# Antibody Fv variants against a Kushneria FeoC-like transcriptional regulator

The target is the FeoC-like transcriptional regulator from Kushneria: MQSLDSLELAILTRLLNTGRHQRVYVKAIEFGVPDVEFTRAIRYLYKRGLIDAIWQEKATCRPLCRLFRRPCFDCCCGRITEHGLNVVMAG

The starting Fv is: VH: QVQLVQSGAEVKKPGSSVKVSCKASGYTFTSYYISWVRQAPGQGLEYLGYIIPADGDTNYNDKFKGRVTITADKSTSTAYMELSSLRSEDTAVYYCARWNPHGLGPNNYVWGQGTMVTVSS VL: DVVMTQSPLSLPVTLGQPASISCRSSQSEDAPYLVLFLYWFQQRPGQSPRRLIYKASKRDSGVPDRFSGSGSGTDFTLKISRVEAEDVGVYYCMQFLKGRATFGQGTKLEIK

Predicted structure:
């Protein structure tokens, strides 16, 4: 399993700080990153089972992302899982 | 060089309000939280709350129950703390402090020089 | 309400001798990861507070290596291996959790 980048760790730390038993609202703007980078990081953490999250995908992102036609989002409701906690504490 | 420069000392009467400014320079204002902390003479540090300047979200210490309002102006890179219904026990040095609880970027804590607010009749 | 309890509150020390300050959080439910959100601050006389330690044990940039932090669970310690005159001041532990910063009462370090 690959090590996490700085944004991925920041998201896990943010979710751990606000309570790990209920989903909390977080926004891309809190991290100072573009929606596409926030979307990438949240999807990666979710796919890896490190967070439990829901989000609403926008119909379009910025036009420069059209080549891959990936939906994006600027916020989610999420919480850290036990696996995510173990990864943050190991690092 | 990161700096937080606060407005000057104020003398206020009980029942009035005070608004302290905190002008930030040397960094991207919207990438960091701004916290407010106070210290009464001879006492320890007391947390008031924070603002996320990027979207204006705030979090306040319940002790101040609607008396504290923290705002930010992105166009001037300036945060403000307003404390209303002042009492003599609000006499303190008020500090703003920049931090980044998410760990992105450099040093999470830079403090302003402090603003003395004296509440006396 | 969370309480951060420091001991001692007053700490007279001879120059060149070690100093140790303890801090305990009342928030036991978050004990396994509280270490990630535990900080130490120094306030020299007449100055703004300065962060010394973050994540319980990591020194901030420019902090001398005679300062060290340790601890786990709800119990944490700041140590100064050899106290110097410039170390006079008040030391605070602080936890930042659930959107709220909570400071300890402070420990006043003095040269005797």
């Amino acid at each position: 399993m690959q090590s996490l980048d700085s944004l991925e760790l920041a998201i896990l730390t943010r979710l751990l700080n606000t309570g790990r038993h209920q989903r909390v609202y977080v926004k891309a703007i809190e991290f100072g990153v573009p929606d596409v980078e926030f979307t990438r990081a949240i999807r990666y953490l979710y796919k890896r089972g490190l967070i439990d999250a829901i989000w609403q995908e926008k119909a379009t992102c910025r036009p420069l992302c059209r080549l891959f036609r990936r939906p994006c989002f600027d916020c989610c409701c999420g919480r850290i899982t036990e696996h995510g906690l173990n990864v943050v504490m190991a690092g | 060089q990161v700096q937080l420069v606060q407005s000057g000392a104020e003398v206020k009467k009980p029942g009035s309000s005070v608004k302290v400014s905190c002008k930030a320079s040397g960094y991207t204002f919207t990438s960091y939280y701004i916290s407010w902390v106070r210290q009464a003479p001879g006492q320890g540090l007391e947390y008031l709350g924070y603002i996320i300047p990027a979207d204006g979200d705030t979090n306040y210490n319940d002790k101040f129950k609607g008396r504290v309002t923290i705002t930010a102006d992105k166009s001037t890179s300036t945060a403000y703390m307003e404390l209303s219904s002042l009492r003599s026990e609000d006499t303190a040095v008020y500090y703003c402090a920049r931090w980044n609880p998410h760990g992105l970027g450099p040093n999470n804590y830079v403090w302003g020089q402090g603003t003395m607010v004296t509440v006396s009749s | 309400d969370v309480v951060m309890t420091q001991s001692p509150l007053s700490l007279p020390v001879t120059l060149g001798q070690p100093a140790s300050i303890s801090c305990r959080s009342s928030q036991s439910e978050d004990a396994p990861y509280l270490v990630l959100f535990l900080y130490w601050f120094q306030q020299r006389p007449g100055q703004s507070p300065r962060r010394l330690i973050y994540k319980a044990s990591k020194r901030d940039s420019g902090v001398p290596d005679r300062f060290s932090g340790s601890g786990s669970g709800t119990d944490f310690t700041l140590k100064i291996s050899r106290v110097e005159a410039e170390d006079v001041g008040v030391y605070y532990c602080m936890q930042f959790l659930k959107g709220r910063a909570t400071f300890g009462q402070g420990t006043k370090l003095e040269i005797k």

All structures and effects on binding described here are predicted by computation, and none has been measured in a laboratory.

## CDR-H3 at the target helix

The first round, H:p.His102Tyr, scores above the starting design and becomes the running best. (H: and L: mark the binder's heavy and light chains, each numbered sequentially; unprefixed residues belong to the target.) Histidine rests against Arg14 alone, whereas tyrosine also reaches Thr13 and Phe31, suggesting that the larger ring covers this surface better. Elsewhere, H:Tyr33 settles against Glu30, and L:Phe96 loses its packing with Asn17.

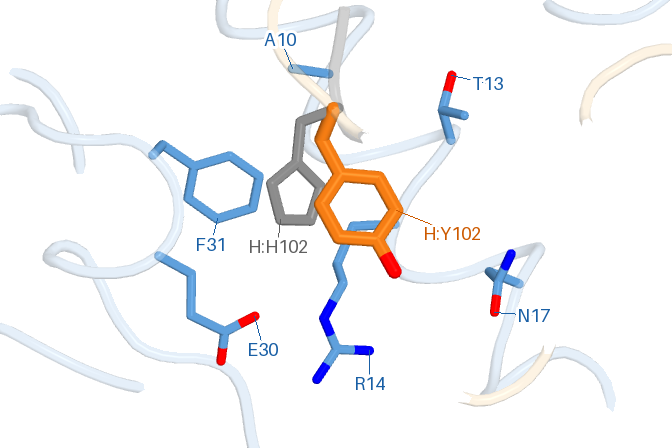
H:p.His102Tyr, with the old side chain gray, the new one orange, and target residues including Thr13, Arg14 and Phe31 blue. Here and below, any dashes link polar atoms that lie close in one sampled model; the discussion ignores those that don't recur across predictions.

## CDR-H2 at target Lys27 and Ile29

H:p.Asp55Phe ranks lower than the running best. Aspartate forms a salt bridge with Lys27 and touches Ile29. Phenylalanine lies against both but cannot pair with the lysine's charge, a loss that probably outweighs a new hydrogen bond from H:Tyr102 to Asn17.

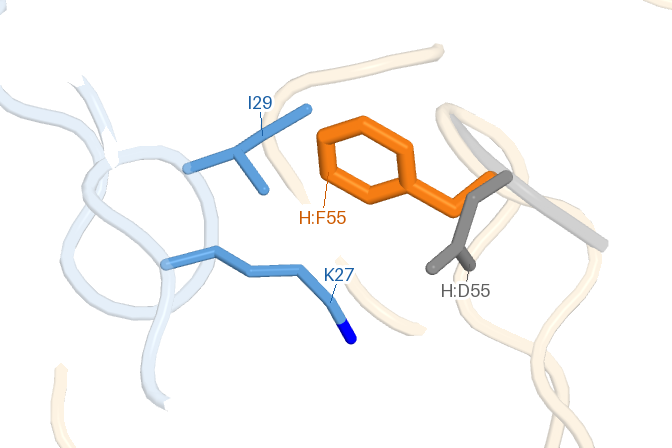
H:p.Asp55Phe beside target Lys27 and Ile29, with the old binder overlaid on the new pose.

The calculation disfavors H:p.Ile52Val. Isoleucine only grazes Ile29 and Glu30, and valine only grazes Lys27. However, H:Asp55 loses contact with Ile29, so the extra carbon of isoleucine may help position the loop.

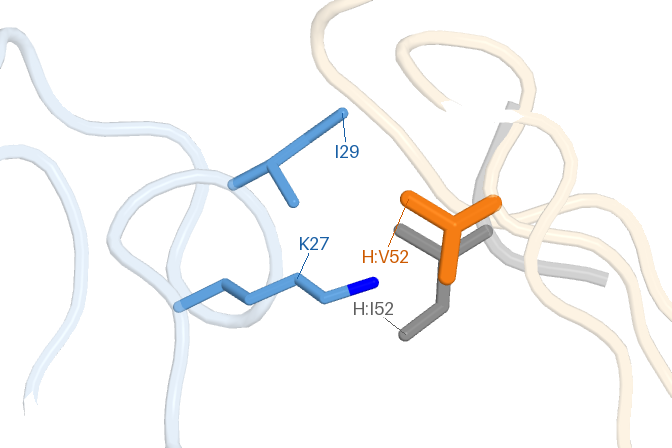
H:p.Ile52Val near target Lys27 and Ile29, with the old binder overlaid on the new pose.

## Aromatic positions in CDR-L1, CDR-H1 and CDR-H3

L:p.Phe37Thr is predicted to diminish binding greatly. The phenylalanine lies across Thr13, Leu16 and Asn17, a stretch of helix that a small, polar threonine is unlikely to cover. The variant cannot be placed reliably on the target, so its contacts are unknown.

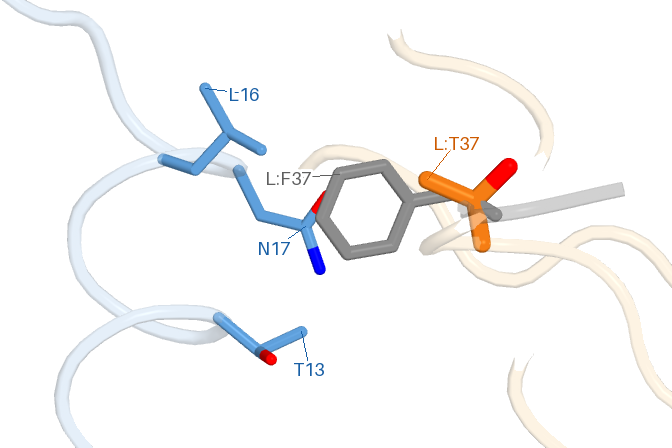
L:p.Phe37Thr with target Thr13, Leu16 and Asn17.

H:p.Tyr33Ile scores below the running best. Both side chains meet Glu30, so that contact alone does not explain the result. The branched residue may shift its surroundings: H:Ala54 and H:Asp55 lose Ile29 and L:Tyr33 loses Arg20, although H:Ile52 gains Ile29 and H:Tyr102 hydrogen-bonds to Asn17.

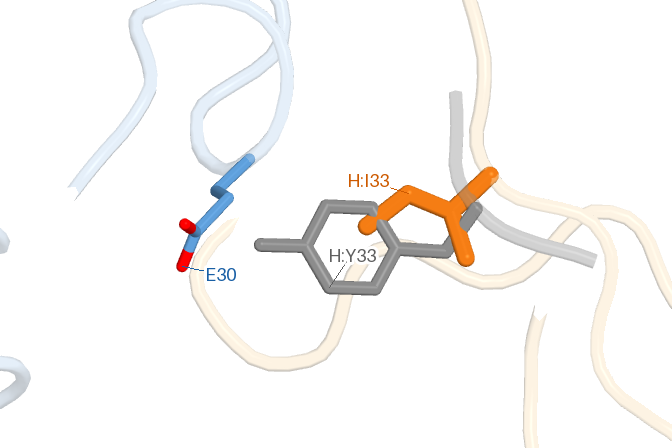
H:p.Tyr33Ile beside target Glu30, with the old binder overlaid on the new pose.

H:p.Tyr102Phe is predicted to be neutral, and tyrosine stays. Phenylalanine keeps Thr13 and Arg14 while exchanging Phe31 for Asn17. The six-membered ring therefore seems to matter more than the hydroxyl.

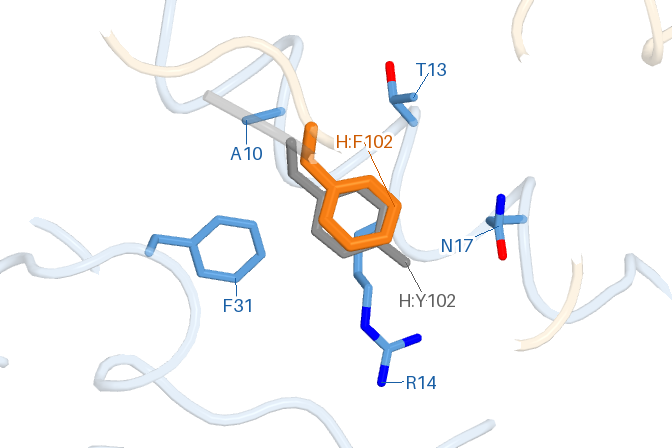
H:p.Tyr102Phe among target Thr13, Arg14, Asn17 and Phe31.

With H:p.Tyr102Gln, the design ranks far lower. Glutamine stays against Arg14 and hydrogen-bonds to it, but gives up Thr13 and Phe31. H:Tyr33 also loses Glu30, while H:Leu104 picks up Leu9. The added hydrogen bond appears to be a poor substitute for a broad aromatic face.

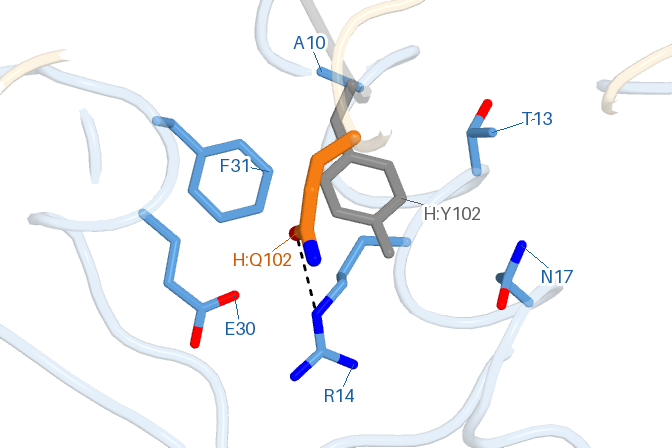
H:p.Tyr102Gln with target Thr13, Arg14, Glu30 and Phe31.

H:p.Tyr102Val/L:p.Phe37Gln is strongly disfavored by the calculation. The pair removes two rings that together cover Thr13, Arg14, Leu16, Asn17 and Phe31, and no dependable model of the complex emerges. Lost aromatic packing is a plausible cause, but neither edit's share can be separated.

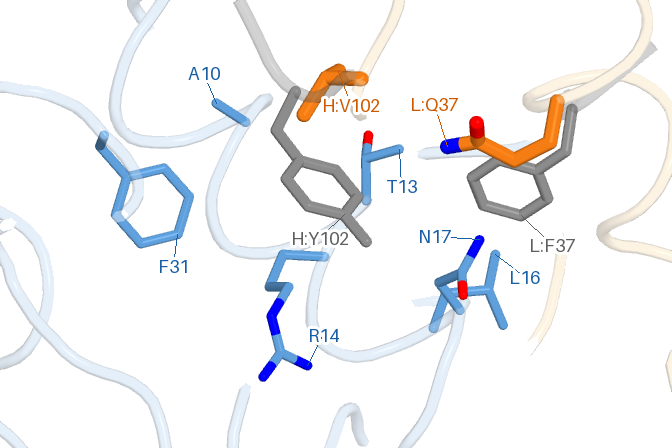
H:p.Tyr102Val/L:p.Phe37Gln superimposed on the earlier design's pose, near target Thr13, Arg14, Leu16 and Asn17.

## The loops surrounding CDR-H3

H:p.Ala54Gly/L:p.Pro32Glu is predicted to be beneficial, and both edits enter the running best. Glycine retains only a trace of alanine's contact with Ile29, and glutamate, like proline, merely brushes Met89. H:Ile52 gains Glu30 as L:Leu97 loses Asn17. These contacts do not explain the gain; altered loop flexibility is possible, but neither edit can take the credit alone.

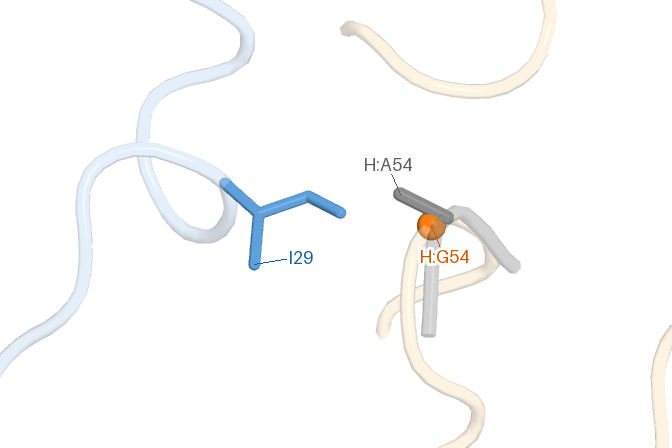
H:p.Ala54Gly next to target Ile29.

L:p.Asp30Gln/L:p.Gly99Asn scores about level with the running best and is not kept. Glutamine forfeits the aspartate's hydrogen bond to His21, while asparagine preserves the backbone hydrogen bond to Asn17 and adds contact with Thr18. Elsewhere, H:Tyr102 gains Phe31 and L:Leu36 loses Val88, so gains and losses may cancel.

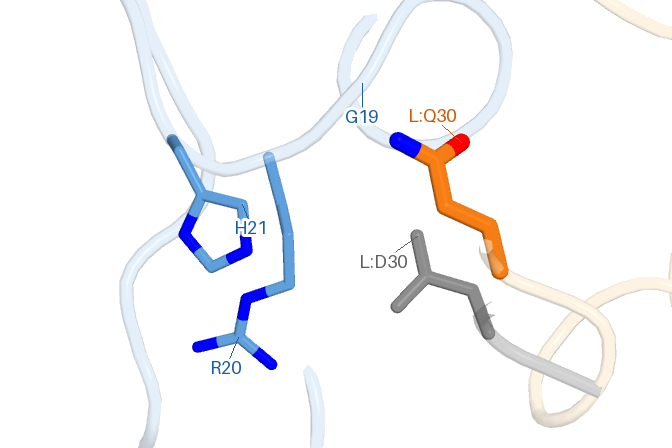
L:p.Asp30Gln near target Gly19, Arg20 and His21.

H:p.Tyr33Lys/H:p.Asp55Val is predicted to be highly deleterious. Despite its complementary charge, lysine does not take over the tyrosine's contact with Glu30 and finds no stable partner. Valine loses both the Lys27 salt bridge and the packing against Ile29. L:Leu97 regains Asn17, apparently too little to offset the combined losses.

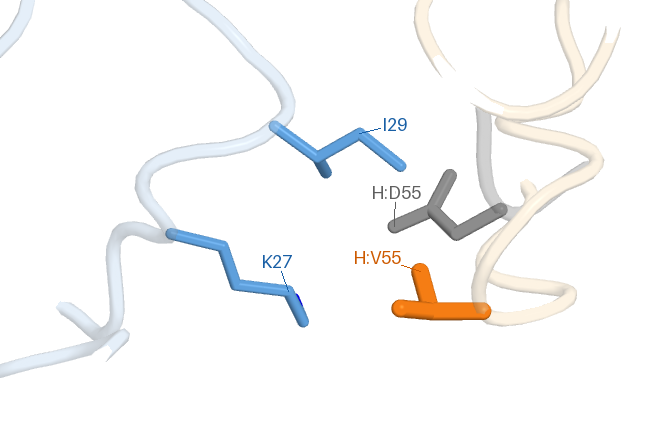
H:p.Asp55Val beside target Lys27 and Ile29.

## CDR-H3 between target Ala10 and Phe31

H:p.Tyr102Arg ranks lower than the running best, in which tyrosine now lies along Ala10, Thr13, Arg14 and Asn17. Arginine touches only Ala10 and Phe31, and H:Tyr33 loses Glu30, though L:Leu97 recovers Asn17. The long side chain may supply some packing, but its positive charge is probably a poor neighbor for Arg14.

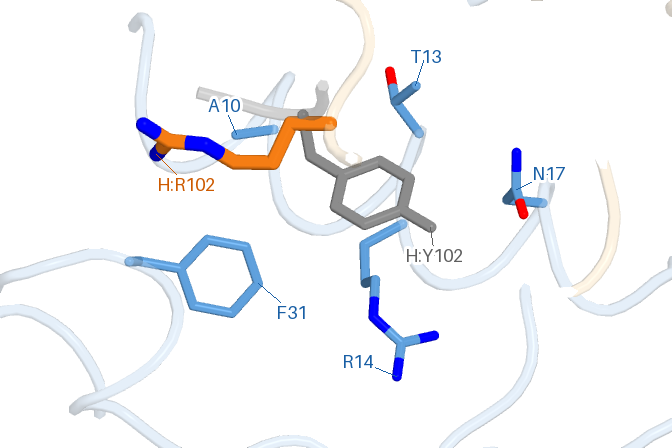
H:p.Tyr102Arg among target Ala10, Thr13, Arg14, Asn17 and Phe31.

H:p.Tyr102His, which restores the starting residue, scores far below the running best. Its footprint shrinks to Arg14 alone. As in the first round, the smaller, more polar ring seems unable to cover the helix as tyrosine does.

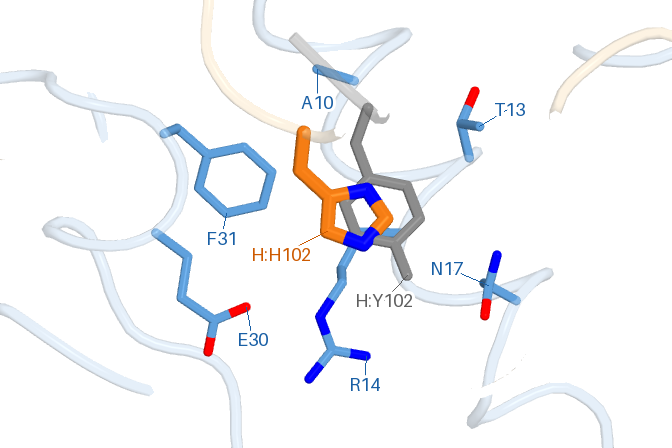
H:p.Tyr102His with target Ala10, Thr13, Arg14 and Asn17.

H:p.Gly103Tyr is predicted to boost binding and is carried forward. Glycine has no lasting contact with the target, whereas tyrosine fits against Ser6, Ala10 and Phe31 and hydrogen-bonds to the Phe31 backbone. H:Tyr33 and H:Asn100 also gain hydrogen bonds to the Glu30 backbone, and H:Ile52 meets Ile29. The ring likely fills unused space and helps seat the neighboring loops.

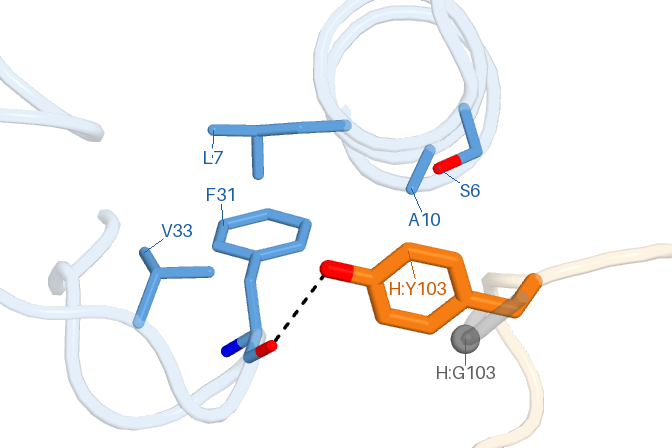
H:p.Gly103Tyr among target Ser6, Leu7, Ala10, Phe31 and Val33.

Against this new running best, H:p.Tyr103Val is disfavored by the calculation. Valine scarcely reaches Ser6 and Ala10 and loses Phe31 entirely. H:Ile52 comes off Ile29 and H:Tyr102 off Ala10, while L:Phe96 gains packing with Asn17. A short hydrophobic group seems insufficient, although this round does not separate the roles of ring and hydroxyl.

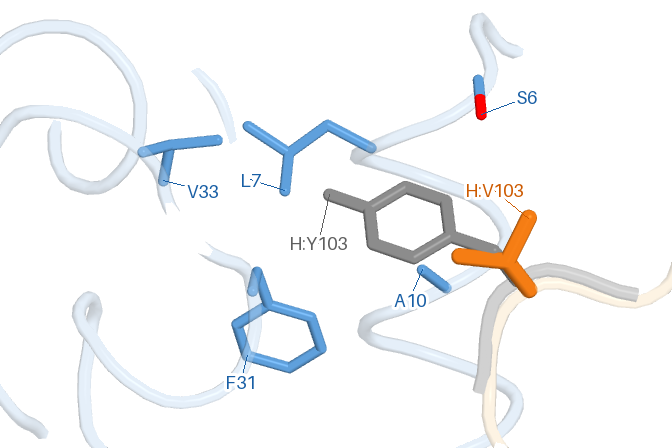
H:p.Tyr103Val near target Ser6, Ala10 and Phe31.

## The light-chain edge and CDR-H3

L:p.Asp30Gln/L:p.Glu32Trp leaves the ranking essentially unchanged and is not adopted. Glutamine loses the His21 hydrogen bond and only skims Gly19. Where glutamate brushes Met89, tryptophan rests on Leu85, but L:Tyr33 loses that same residue and L:Phe37 loses Leu16. With Asn17 gaining contacts from L:Phe96, L:Lys98 and L:Gly99, the interface appears to be rearranged for no net benefit.

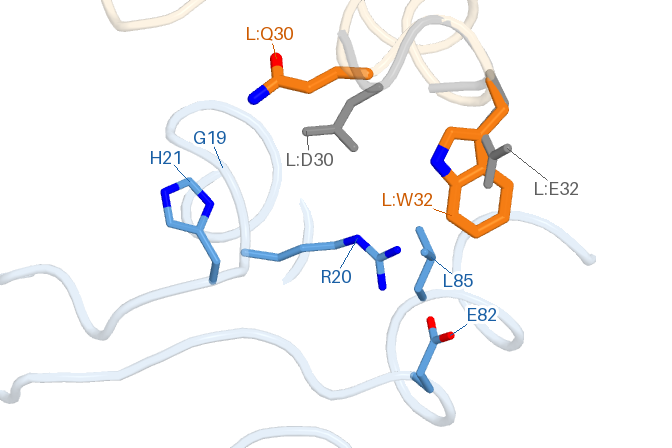
L:p.Asp30Gln/L:p.Glu32Trp with target Gly19, Arg20, His21, Glu82 and Leu85.

H:p.Tyr103Asp/L:p.Phe96Tyr scores below the running best. Aspartate keeps none of the tyrosine's contacts with Ser6, Ala10 and Phe31, and H:Ile52 loses Ile29. L:Tyr96 makes the same backbone hydrogen bond to Asn17 as phenylalanine. The contacts thus point toward the heavy-chain edit, though it is not tested alone.

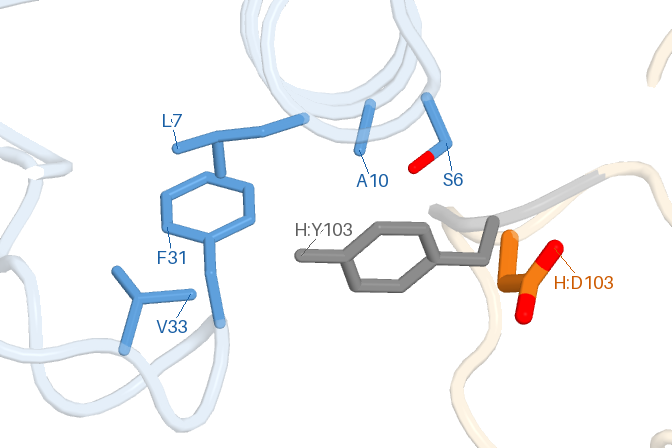
H:p.Tyr103Asp near target Ser6, Ala10 and Phe31.

## The whole interface

The overall best design carries H:p.Ala54Gly/H:p.His102Tyr/H:p.Gly103Tyr/L:p.Pro32Glu. It ranks far higher than the start, and its interface is predicted with confidence.

Its sequence is: VH: QVQLVQSGAEVKKPGSSVKVSCKASGYTFTSYYISWVRQAPGQGLEYLGYIIPGDGDTNYNDKFKGRVTITADKSTSTAYMELSSLRSEDTAVYYCARWNPYYLGPNNYVWGQGTMVTVSS VL: DVVMTQSPLSLPVTLGQPASISCRSSQSEDAEYLVLFLYWFQQRPGQSPRRLIYKASKRDSGVPDRFSGSGSGTDFTLKISRVEAEDVGVYYCMQFLKGRATFGQGTKLEIK

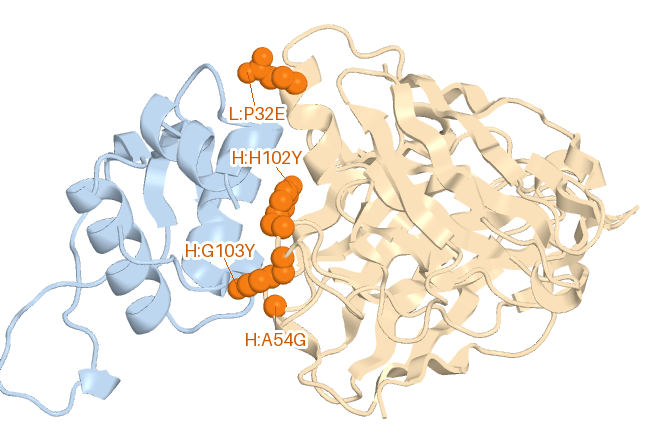
The whole complex, with the target pale blue, the binder pale orange, and side chains that differ from the start as orange spheres.

The predictions favor aromatic cover over the target helix from Ser6 to Asn17 and over nearby Phe31. At H:102 they prefer tyrosine or phenylalanine; arginine ranks lower, and histidine and glutamine far lower. At H:103 they favor tyrosine, which offers both packing and a hydrogen bond, over glycine or valine. L:Phe37 is worth keeping, since both variants that replace it rank far lower.

Around that core, the calculation favors H:Asp55 opposite Lys27, which also pairs with H:Asp57 in the best design, along with H:Tyr33 against Glu30 and isoleucine over valine at H:52. H:Gly54 and L:Glu32 are supported only as a pair. L:Tyr33 and L:Leu36 cover the hydrophobic patch around Met89 but are untested, while the paired edits at L:30, L:32 and L:99 that introduce glutamine, tryptophan and asparagine are tolerated without gain. The changes to avoid, on these predictions, are replacing the central rings with small, flexible or charged side chains and trading the H:Asp55 salt bridge for hydrophobic contact.